Scientist: The target is an intradiol ring-cleavage dioxygenase domain-containing protein: MRLRRRLLAAGLGLPFLAWRAATAQGLRPTPACGGAEASAQATPPQTAGPFYIPDSPRRASLLEPGETAPRLLLVGRVLTTDCRPVGGALLDVWHCDAAGRYDNAGFRYRGHLFADASGGYRLETVVPGLYPGRTRHIHIRVQAPGGQPLTTQLYFPGEPGNAADGLWQQALEIAPTGTSLRAPQAGRFDFVLAA

The starting binder is an antibody Fv: VH: EVQLVESGGGLVQPGGSLRLSCATSGFTFSDDWMSWVRQAPGKGLVWIGEVDPDGTTTNYTPSLKDQFTISRDNAKNTLYLQMNSLRAEDTAVYYCTRLVMWYAGRINRIAMYWGQGTLVTVSS VL: DIQMTQSPSSLSASVGDRVTITCRASQDINDRLNWYQQKPGKAPKLLIYYADILQSGVPSRFSGSGSGTDFTFTISSLQPEDIATYYCQQNYSLPFTFGQGTKLEIK

Backbone model:
């Protein structure tokens, strides 16, 4: 977690500034409830694209036997716009493989899981490759019990292709967590569903 | 708050007909599958059938299909159960249910909300 | 139709006991199993769906497990307010059949 921006006078700010100033793009965290400002904006929806397949397996790990692609650990919470946890929310995930290819005949890198009672979720997968014409991304559909689904895409900070991808939004970037290069890449994204 | 209120139960003679209503409020009725479930006195729950959000798809327990018809009026936020050729074994509390559909699969509807039921008694 | 068989049909237990109810499906239903609680004179209430996901507001002493054909519902420490009849239901294949119920009483 490496963010920030306020320069100034007080000498106190210099360590914060160096830390924040290194982070021009990819440092915008996902919206978090309970911040200093009203941070209850709903997560932006995006197109499912052409590759959604229903009936994915229920699993919290999309890793294949003998997995050689770089690993990703994605965690977060599902919340309402008034910052209440959405327990039992469905998360249905799909993304391409490390070579940028989708499995349209089976369920490789496809799966669904449920948030726990506190709205928390934990997904283990791989860092997807690049589908032609798109920056690096993960598709996800999130649904509160009894609600309409939110379909959207998550993005990776610092990707060279982000600025050229017309669908990219900084509000949909996964926020890196303090995991070293030797561990799986770790990130956080909190989904905020319209009430 | 979500409310499901059944009405139209009562005493009916064998061979008769009855239409039950379920008035709904507190949610967008036209978004959800709805269902009827019954329970004879002292007995277990029996799934009757369901109807999709726009009223075009209905599914029934096969043994009840010719006797019962489920319909809905989305302008009135109301679910209906038409019951025909009633017999003593149809005596039961009839429950209206709101189903949650999970968009991860084709068959995954779950009765999350239940009305308090309306009693139908079939007796001469 | 998929037959759902609950065991036992009735059960007596003391406050604080661990209670276990089983549900067997006549064929593989994956994880498409729900558990309902029905207190006397009341409508059923959903407790658990997808075999093991607790509905919002359900106390953590309730749990579910299983997949395929064999499923288990557990109350880790029975409370007086848990007196009810419990039903499993499959929602894998139409019609969405219920088990016959398990009546739970306090000794």
């Amino acid at each position: 977690m490496r963010l920030r921006r306020r320069l100034l006078a007080a000498g106190l700010g210099l360590p914060f500034l160096a830390w924040r100033a290194a982070t021009a793009q990819g440092l915008r965290p996902t919206p978090a409830c309970g911040g200093a400002e009203a941070s209850a904006q709903a997560t932006p929806p995006q197109t499912a694209g052409p590759f959604y397949i229903p009936d994915s397996p229920r699993r919290a790990s999309l890793l294949e036997p003998g997995e050689t692609a770089p690993r990703l650990l994605l965690v977060g919470r599902v919340l309402t716009t008034d910052c209440r946890p959405v327990g039992g929310a469905l998360l249905d995930v799909w993304h391409c493989d490390a070579a940028g290819r989708y499995d349209n005949a089976g369920f490789r890198y496809r799966g669904h899981l449920f948030a726990d009672a506190s709205g928390g979720y934990r997904l283990e997968t791989v860092v997807p490759g690049l589908y032609p014409g798109r920056t690096r991304h993960i598709h996800i559909r999130v649904q509160a019990p009894g609600g309409q689904p939110l379909t959207t895409q998550l993005y990776f900070p610092g990707e060279p292709g982000n600025a050229a991808d017309g669908l990219w939004q900084q509000a949909l970037e996964i926020a890196p967590t303090g995991t070293s290069l030797r561990a799986p890449q770790a990130g956080r994204f909190d989904f905020v569903l319209a009430a | 708050e979500v409310q499901l209120v059944e009405s139209g139960g009562g005493l009916v003679q064998p061979g008769g007909s009855l239409r039950l209503s379920c008035a709904t409020s507190g949610f967008t009725f036209s978004d959800d599958w709805m269902s009827w479930v019954r329970q004879a006195p002292g007995k277990g729950l029996v799934w009757i059938g369901e109807v999709d959000p726009d009223g075009t798809t209905t599914n029934y327990t096969p043994s009840l299909k010719d006797q019962f018809t489920i319909s809905r009026d989305n302008a009135k936020n109301t679910l209906y159960l038409q019951m025909n050729s009633l017999r003593a074994e149809d005596t039961a509390v009839y429950y209206c249910t709101r189903l949650v559909m999970w968009y991860a699969g084709r068959i995954n509807r779950i009765a999350m909300y239940w009305g308090q039921g309306t009693l139908v008694t079939v007796s001469s | 139709d998929i037959q759902m068989t609950q065991s036992p049909s009735s059960l007596s237990a003391s406050v604080g006991d661990r209670v276990t109810i089983t549900c067997r499906a006549s064929q593989d239903i994956n994880d498409r199993l729900n558990w309902y609680q029905q207190k006397p004179g009341k409508a059923p209430k959903l407790l658990i769906y997808y075999a093991d996901i607790l509905q919002s507001g359900v106390p953590s002493r309730f749990s579910g497990s299983g997949s395929g054909t064999d499923f288990t519902f557990t109350i880790s420490s029975l409370q007086p307010e848990d007196i009810a009849t419990y039903y499993c239901q499959q929602n894998y294949s139409l019609p969405f059949t219920f088990g016959q119920g398990t009546k739970l009483e306090i000794k």

Where do they meet?

Colleague: The structures and outcomes here all come from computation, not experiment. Numbering is sequential along each chain; binder residues carry VH or VL, and unprefixed residues are the target's. CDR-H3 lies across strand residues L90, D92, H112, F114 and Q143, reaching the loops around D55 and P145. VL meets R58, G88 and F114.

Scientist: VH Y103 touches P149, and its backbone hydrogen-bonds to Y52 and Q143. VL Y50 touches F114, and its backbone bonds to R58. Would the VH Y103→D, VL Y50→H variant outcompete the starting design?

Colleague: No, it is predicted to lose. The Y52 and P149 contacts disappear, as do others with G146, H112 and G88. VL H50 keeps the tyrosine's contacts, but neither substitution can be blamed alone.

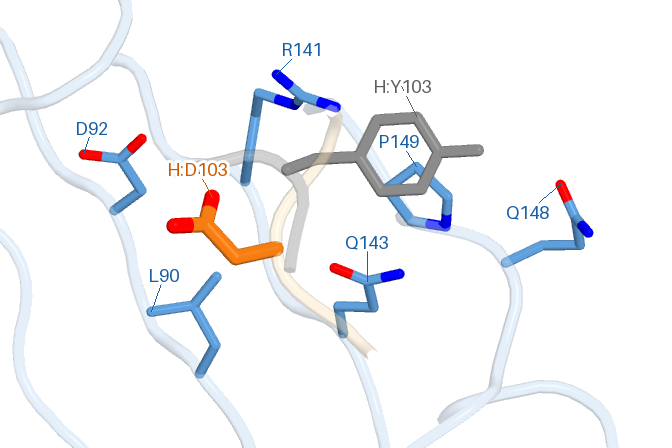
VH Y103→D near R141, Q143 and P149, with the old side chain gray, the new one orange and target residues blue. Each close-up shows one of several predicted models, with close polar atoms joined by dashes; some don't hold up in repeat predictions, and the text doesn't count them.

Scientist: VH R106 bonds to D55 through its backbone. Say whether VH R106→F, with VH Y103→L beside P149, hurts or helps predicted binding.

Colleague: It hurts badly. No reliable bound arrangement emerges, so the contacts cannot explain why.

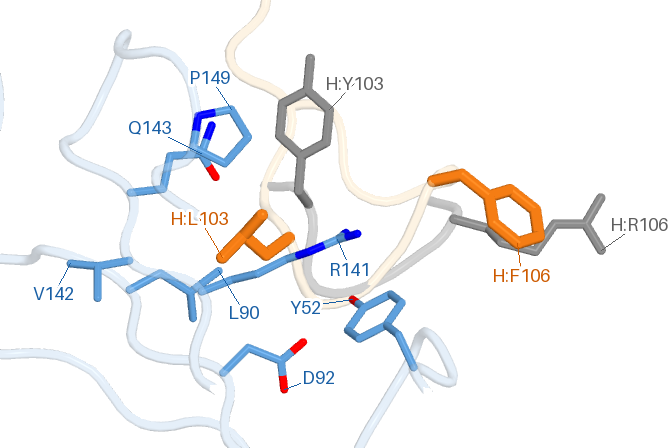
VH Y103→L and VH R106→F, with Y52, Q143 and P149.

Scientist: VH A104 rests against L90, D92 and H112, sharing a backbone hydrogen bond with D55. With VH A104→P, would the binder hold on more firmly?

Colleague: Yes, more firmly in the prediction, making this the running best. Proline keeps those contacts, while VH R106 gains P54 and VH W102 loses A144. The ring may steady the loop in a shape that fits.

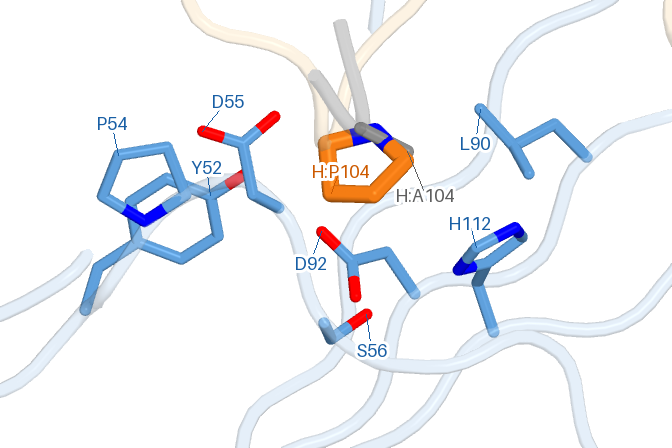
VH A104→P among D55, L90, D92 and H112.

Scientist: VL D31 forms a salt bridge with R58. Would the VL D31→S variant outcompete the running best?

Colleague: No, it is expected to lose heavily, and its placement becomes uncertain. Neutral serine cannot form that bridge, suggesting that pairing R58's charge matters.

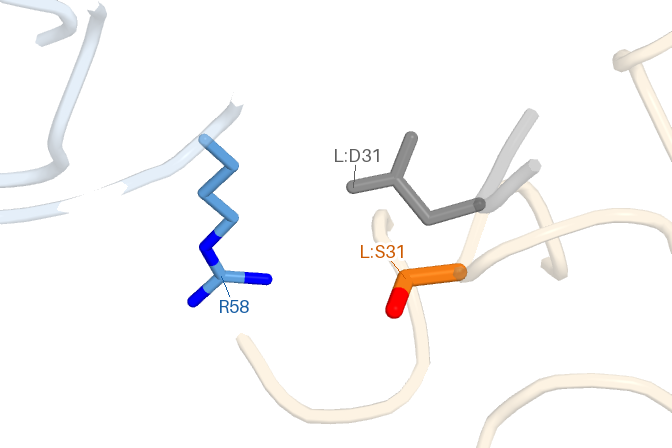
VL D31→S beside R58.

Scientist: VH W102 lies against L90, F114, Q143 and P145; VH Y103 meets Q143 and P149. Does VH W102→G with VH Y103→F hurt or help?

Colleague: It greatly hurts predicted binding, leaving no dependable model of the complex. Removing the broad indole plausibly empties the interface's center, though this pair does not isolate that effect.

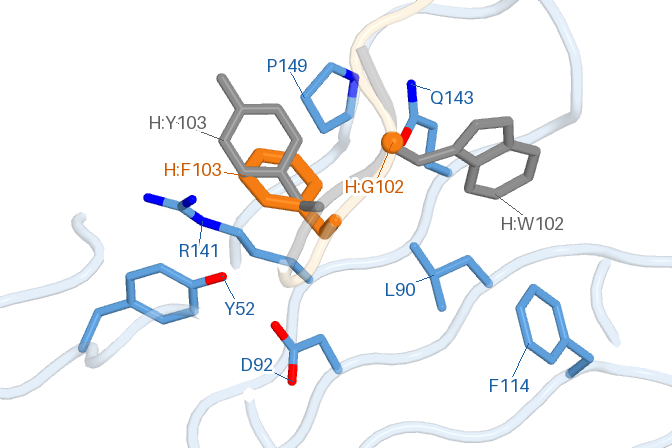
VH W102→G and VH Y103→F, with L90, F114, Q143 and P149.

Scientist: VL I53 leans on R58 and F114. Would VL I53→N give a firmer hold?

Colleague: No, the modelled hold is weaker. Asparagine keeps F114 but loses R58, while VH W102 loses Q143 and VH R106 loses P54. A polar amide probably suits this packing role less well.

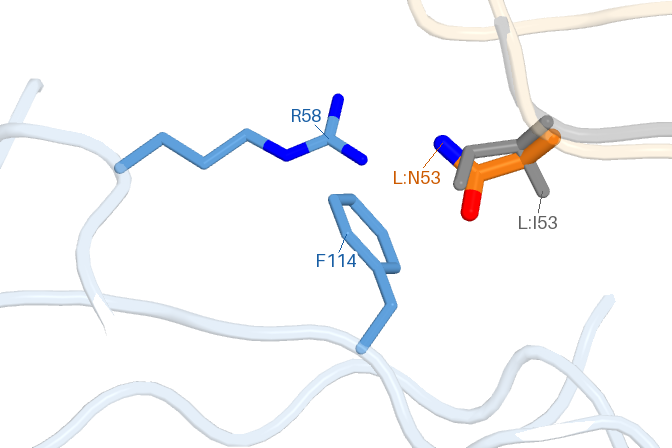
VL I53→N beside R58 and F114.

Scientist: VH D31 touches Q148, and VH V100 touches G146. Would a variant with VH D31→G and VH V100→L beat the running best?

Colleague: No, it is predicted to fall behind. Leucine adds P145, but glycine only grazes Q148. Either lost packing or added bulk could be responsible.

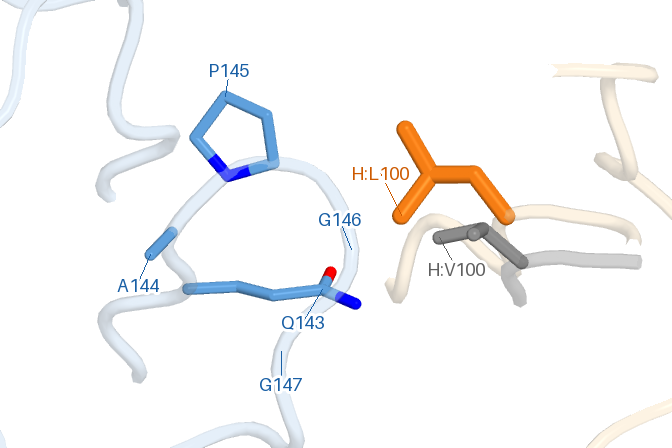
VH V100→L near P145 and G146.

Scientist: VH M101 and VH Y103 both bond to Q143 through their backbones, and the tyrosine touches P149. Say whether VH M101→H with VH Y103→F hurts or helps.

Colleague: It helps predicted binding, and both join the running best. The backbone bonds persist, phenylalanine contacts R141 as well as P149, and VH W102 regains A144. The ring may settle better without its hydroxyl, but histidine could also contribute.

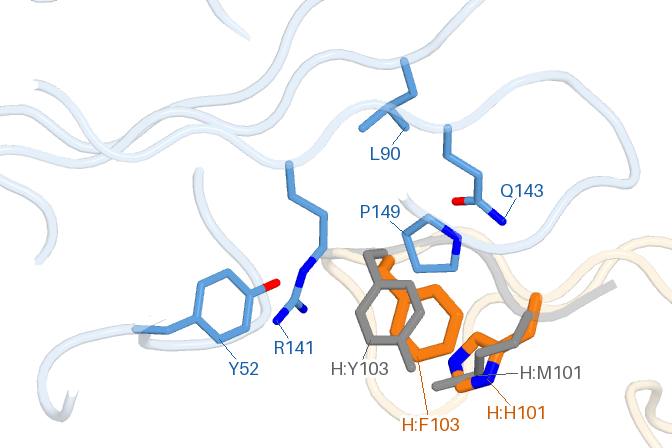
VH M101→H and VH Y103→F, with R141, Q143 and P149.

Scientist: VH H101 has only that backbone bond to Q143. With VH H101→Q, would the binder grip more firmly?

Colleague: No, its computed grip is about the same, so histidine stays. Glutamine preserves the bond, and either polar side chain seems acceptable.

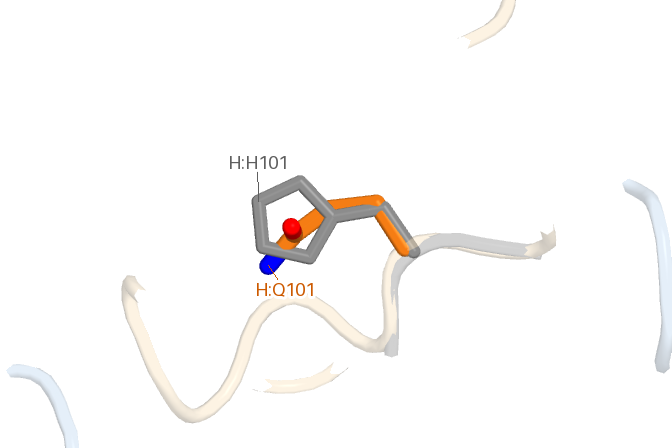
VH H101→Q, with no target residue close enough to draw.

Scientist: VH G105 grazes D55, and framework residue VL Y49 now only brushes G88, F114 and P145. VL Y50 meets R58 and F114. Would combining VH G105→L, VL Y49→R and VL Y50→F outcompete the running best?

Colleague: Yes, it is predicted to, and all three carry forward. Leucine rests against D55, arginine hydrogen-bonds to the G88 backbone, and phenylalanine preserves the R58 backbone bond and F114 packing. The added contacts plausibly explain the gain, though no substitution earns individual credit.

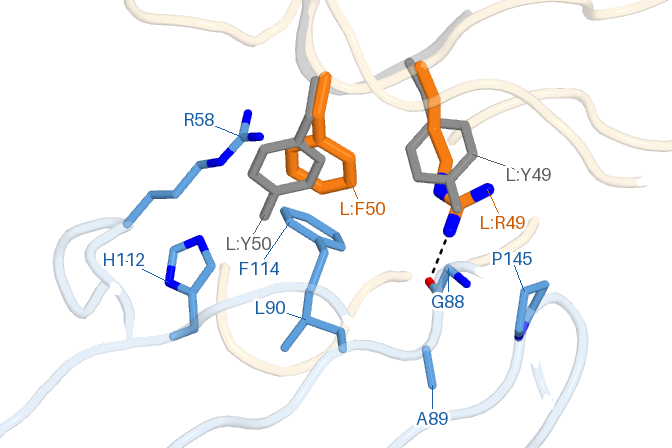
VL Y49→R and VL Y50→F near R58, G88 and F114.

Scientist: VH R98 hydrogen-bonds to the G146 backbone, and the VH H101 backbone to Q143. Does VH R98→H with VH H101→T hurt or help?

Colleague: It sharply hurts modelled binding. Threonine keeps the Q143 bond, but VH H98 makes no lasting contact, and VH D31 loses Q148, although VL R49 gains P145. Histidine is probably too short to reach G146; threonine may carry its own cost.

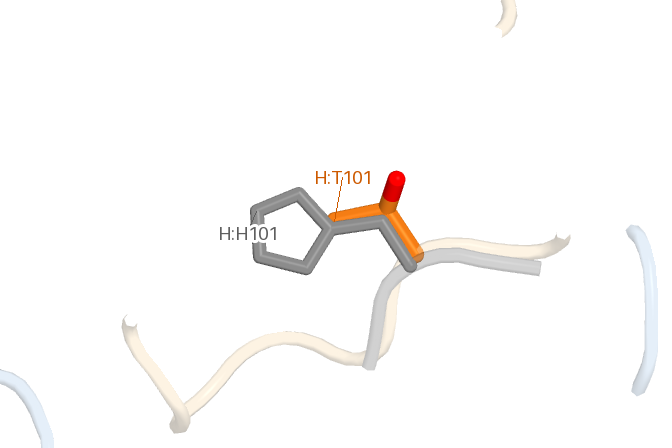
VH H101→T, with no target residue within drawing range.

Scientist: Would VH H101→L alone, at that same Q143 contact, make the hold firmer?

Colleague: No, less firm, according to the prediction. The backbone bond survives, so contacts do not explain it. Since glutamine is tolerated, this position may prefer polarity.

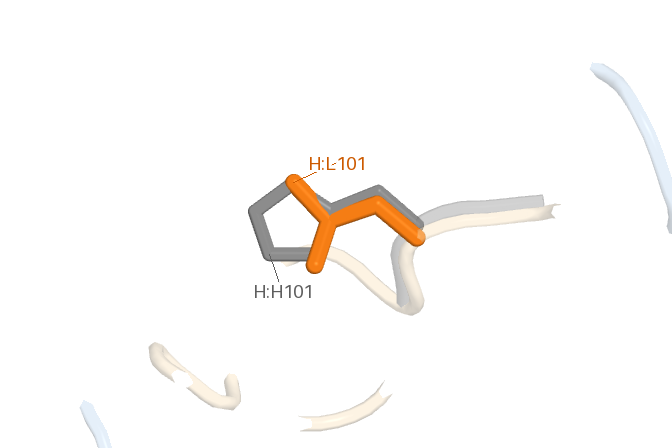
VH H101→L, with no target residue near enough to show.

Scientist: VH R98 bonds to G146, while VL F50 meets R58 and F114. Would the VH R98→K, VL F50→L variant outcompete the running best?

Colleague: No, it is expected to lose by a wide margin, with no trustworthy placement. Keeping charge and hydrophobicity is apparently insufficient; arginine's reach, the aromatic ring, or both may matter.

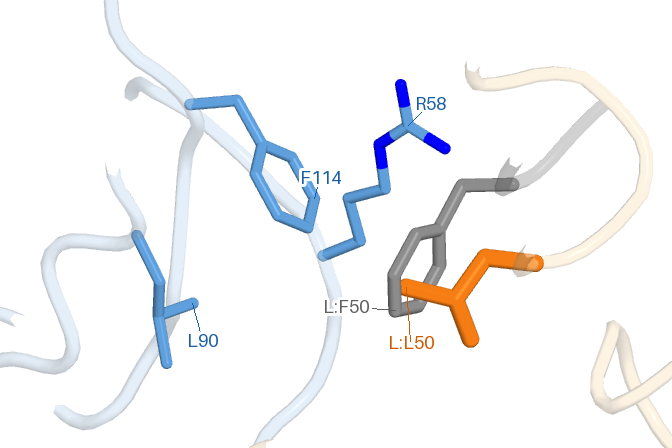
VL F50→L near R58, L90 and F114.

Scientist: VH P104 meets D55, L90, D92 and H112, and VH L105 touches D55. VH R106 lies against P54 and D55, with a backbone bond and salt bridge to the latter. Say whether VH P104→I, VH L105→I and VH R106→K together hurt or help.

Colleague: They hurt predicted binding. VH I104 keeps proline's contacts, but VH I105 scarcely reaches D55, and lysine retains only the backbone bond. Contacts with Q148 and G146 also vanish, suggesting that the loop shifts.

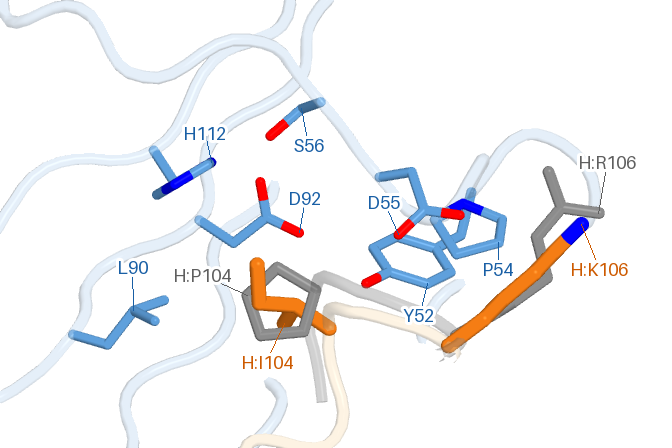
VH P104→I and VH R106→K, with P54, D55, L90 and H112.

Scientist: VH L105 contacts just D55. With VH L105→F, would the binder hold on more firmly?

Colleague: No, about as firmly as before in the model, so leucine stays. Phenylalanine adds L90 and H112, but VH P104 loses H112, perhaps offsetting the gain.

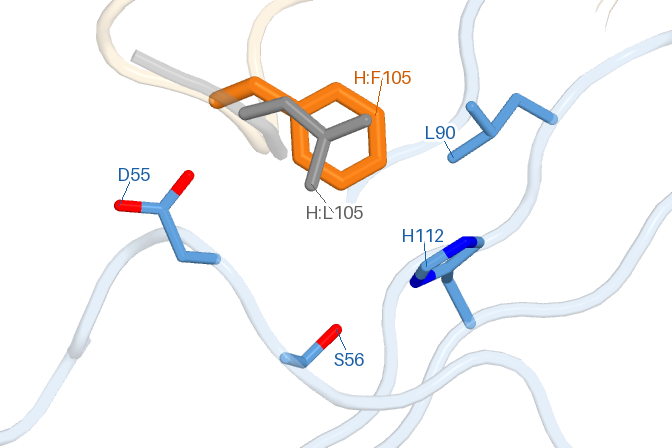
VH L105→F near D55, L90 and H112.

Scientist: VL F50 sits against F114, its backbone bonded to R58. Would the VL F50→D variant beat the running best?

Colleague: No, it is predicted to fare far worse, with no convincing bound structure. Despite the nearby positive R58, this position probably needs a ring against F114 more than a negative charge.

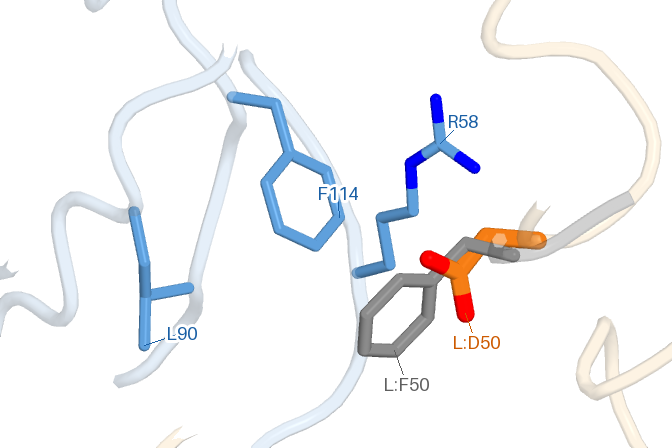
VL F50→D beside R58, L90 and F114.

Scientist: Which design is best overall?

Colleague: The one carrying VH M101→H, VH Y103→F, VH A104→P, VH G105→L, VL Y49→R and VL Y50→F. Its predicted binding is far better than the starting design's, and its interface is confidently modelled.

Its sequence is: VH: EVQLVESGGGLVQPGGSLRLSCATSGFTFSDDWMSWVRQAPGKGLVWIGEVDPDGTTTNYTPSLKDQFTISRDNAKNTLYLQMNSLRAEDTAVYYCTRLVHWFPLRINRIAMYWGQGTLVTVSS VL: DIQMTQSPSSLSASVGDRVTITCRASQDINDRLNWYQQKPGKAPKLLIRFADILQSGVPSRFSGSGSGTDFTFTISSLQPEDIATYYCQQNYSLPFTFGQGTKLEIK

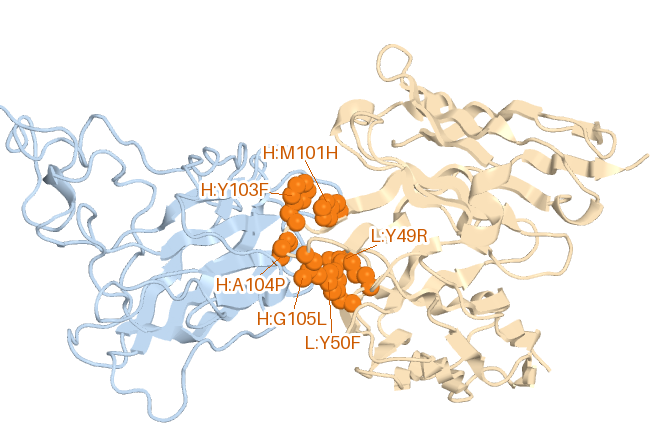
The whole final complex, with the target pale blue, the binder pale orange and side chains that differ from the start as orange spheres.

Scientist: What does this target want from a binder?

Colleague: The predictions favor a CDR-H3 that covers the strands with rings: VH W102 against L90 and P145, VH F103 against R141 and P149, and VH P104 against L90, D92 and H112. Around them, they favor arginines at VH 98 and VH 106, reaching G146 and D55. Of these, only the proline is supported by a single substitution. VH 101 does well with histidine or glutamine, and VH 105 with leucine or phenylalanine.

On VL, they favor acidic partners for R58, namely VL D31 and the unvaried VL D52, with nonpolar VL F50 and VL I53 against F114. VL R49 adds a bond to G88, though its separate value is unknown.

They argue against neutralizing VL D31, placing aspartate at VL 50 or asparagine at VL 53, and using leucine at VH 101. Variants that remove VH W102, shorten VH R98 or lose the ring at VH 103 also fare poorly, although each carries another substitution too.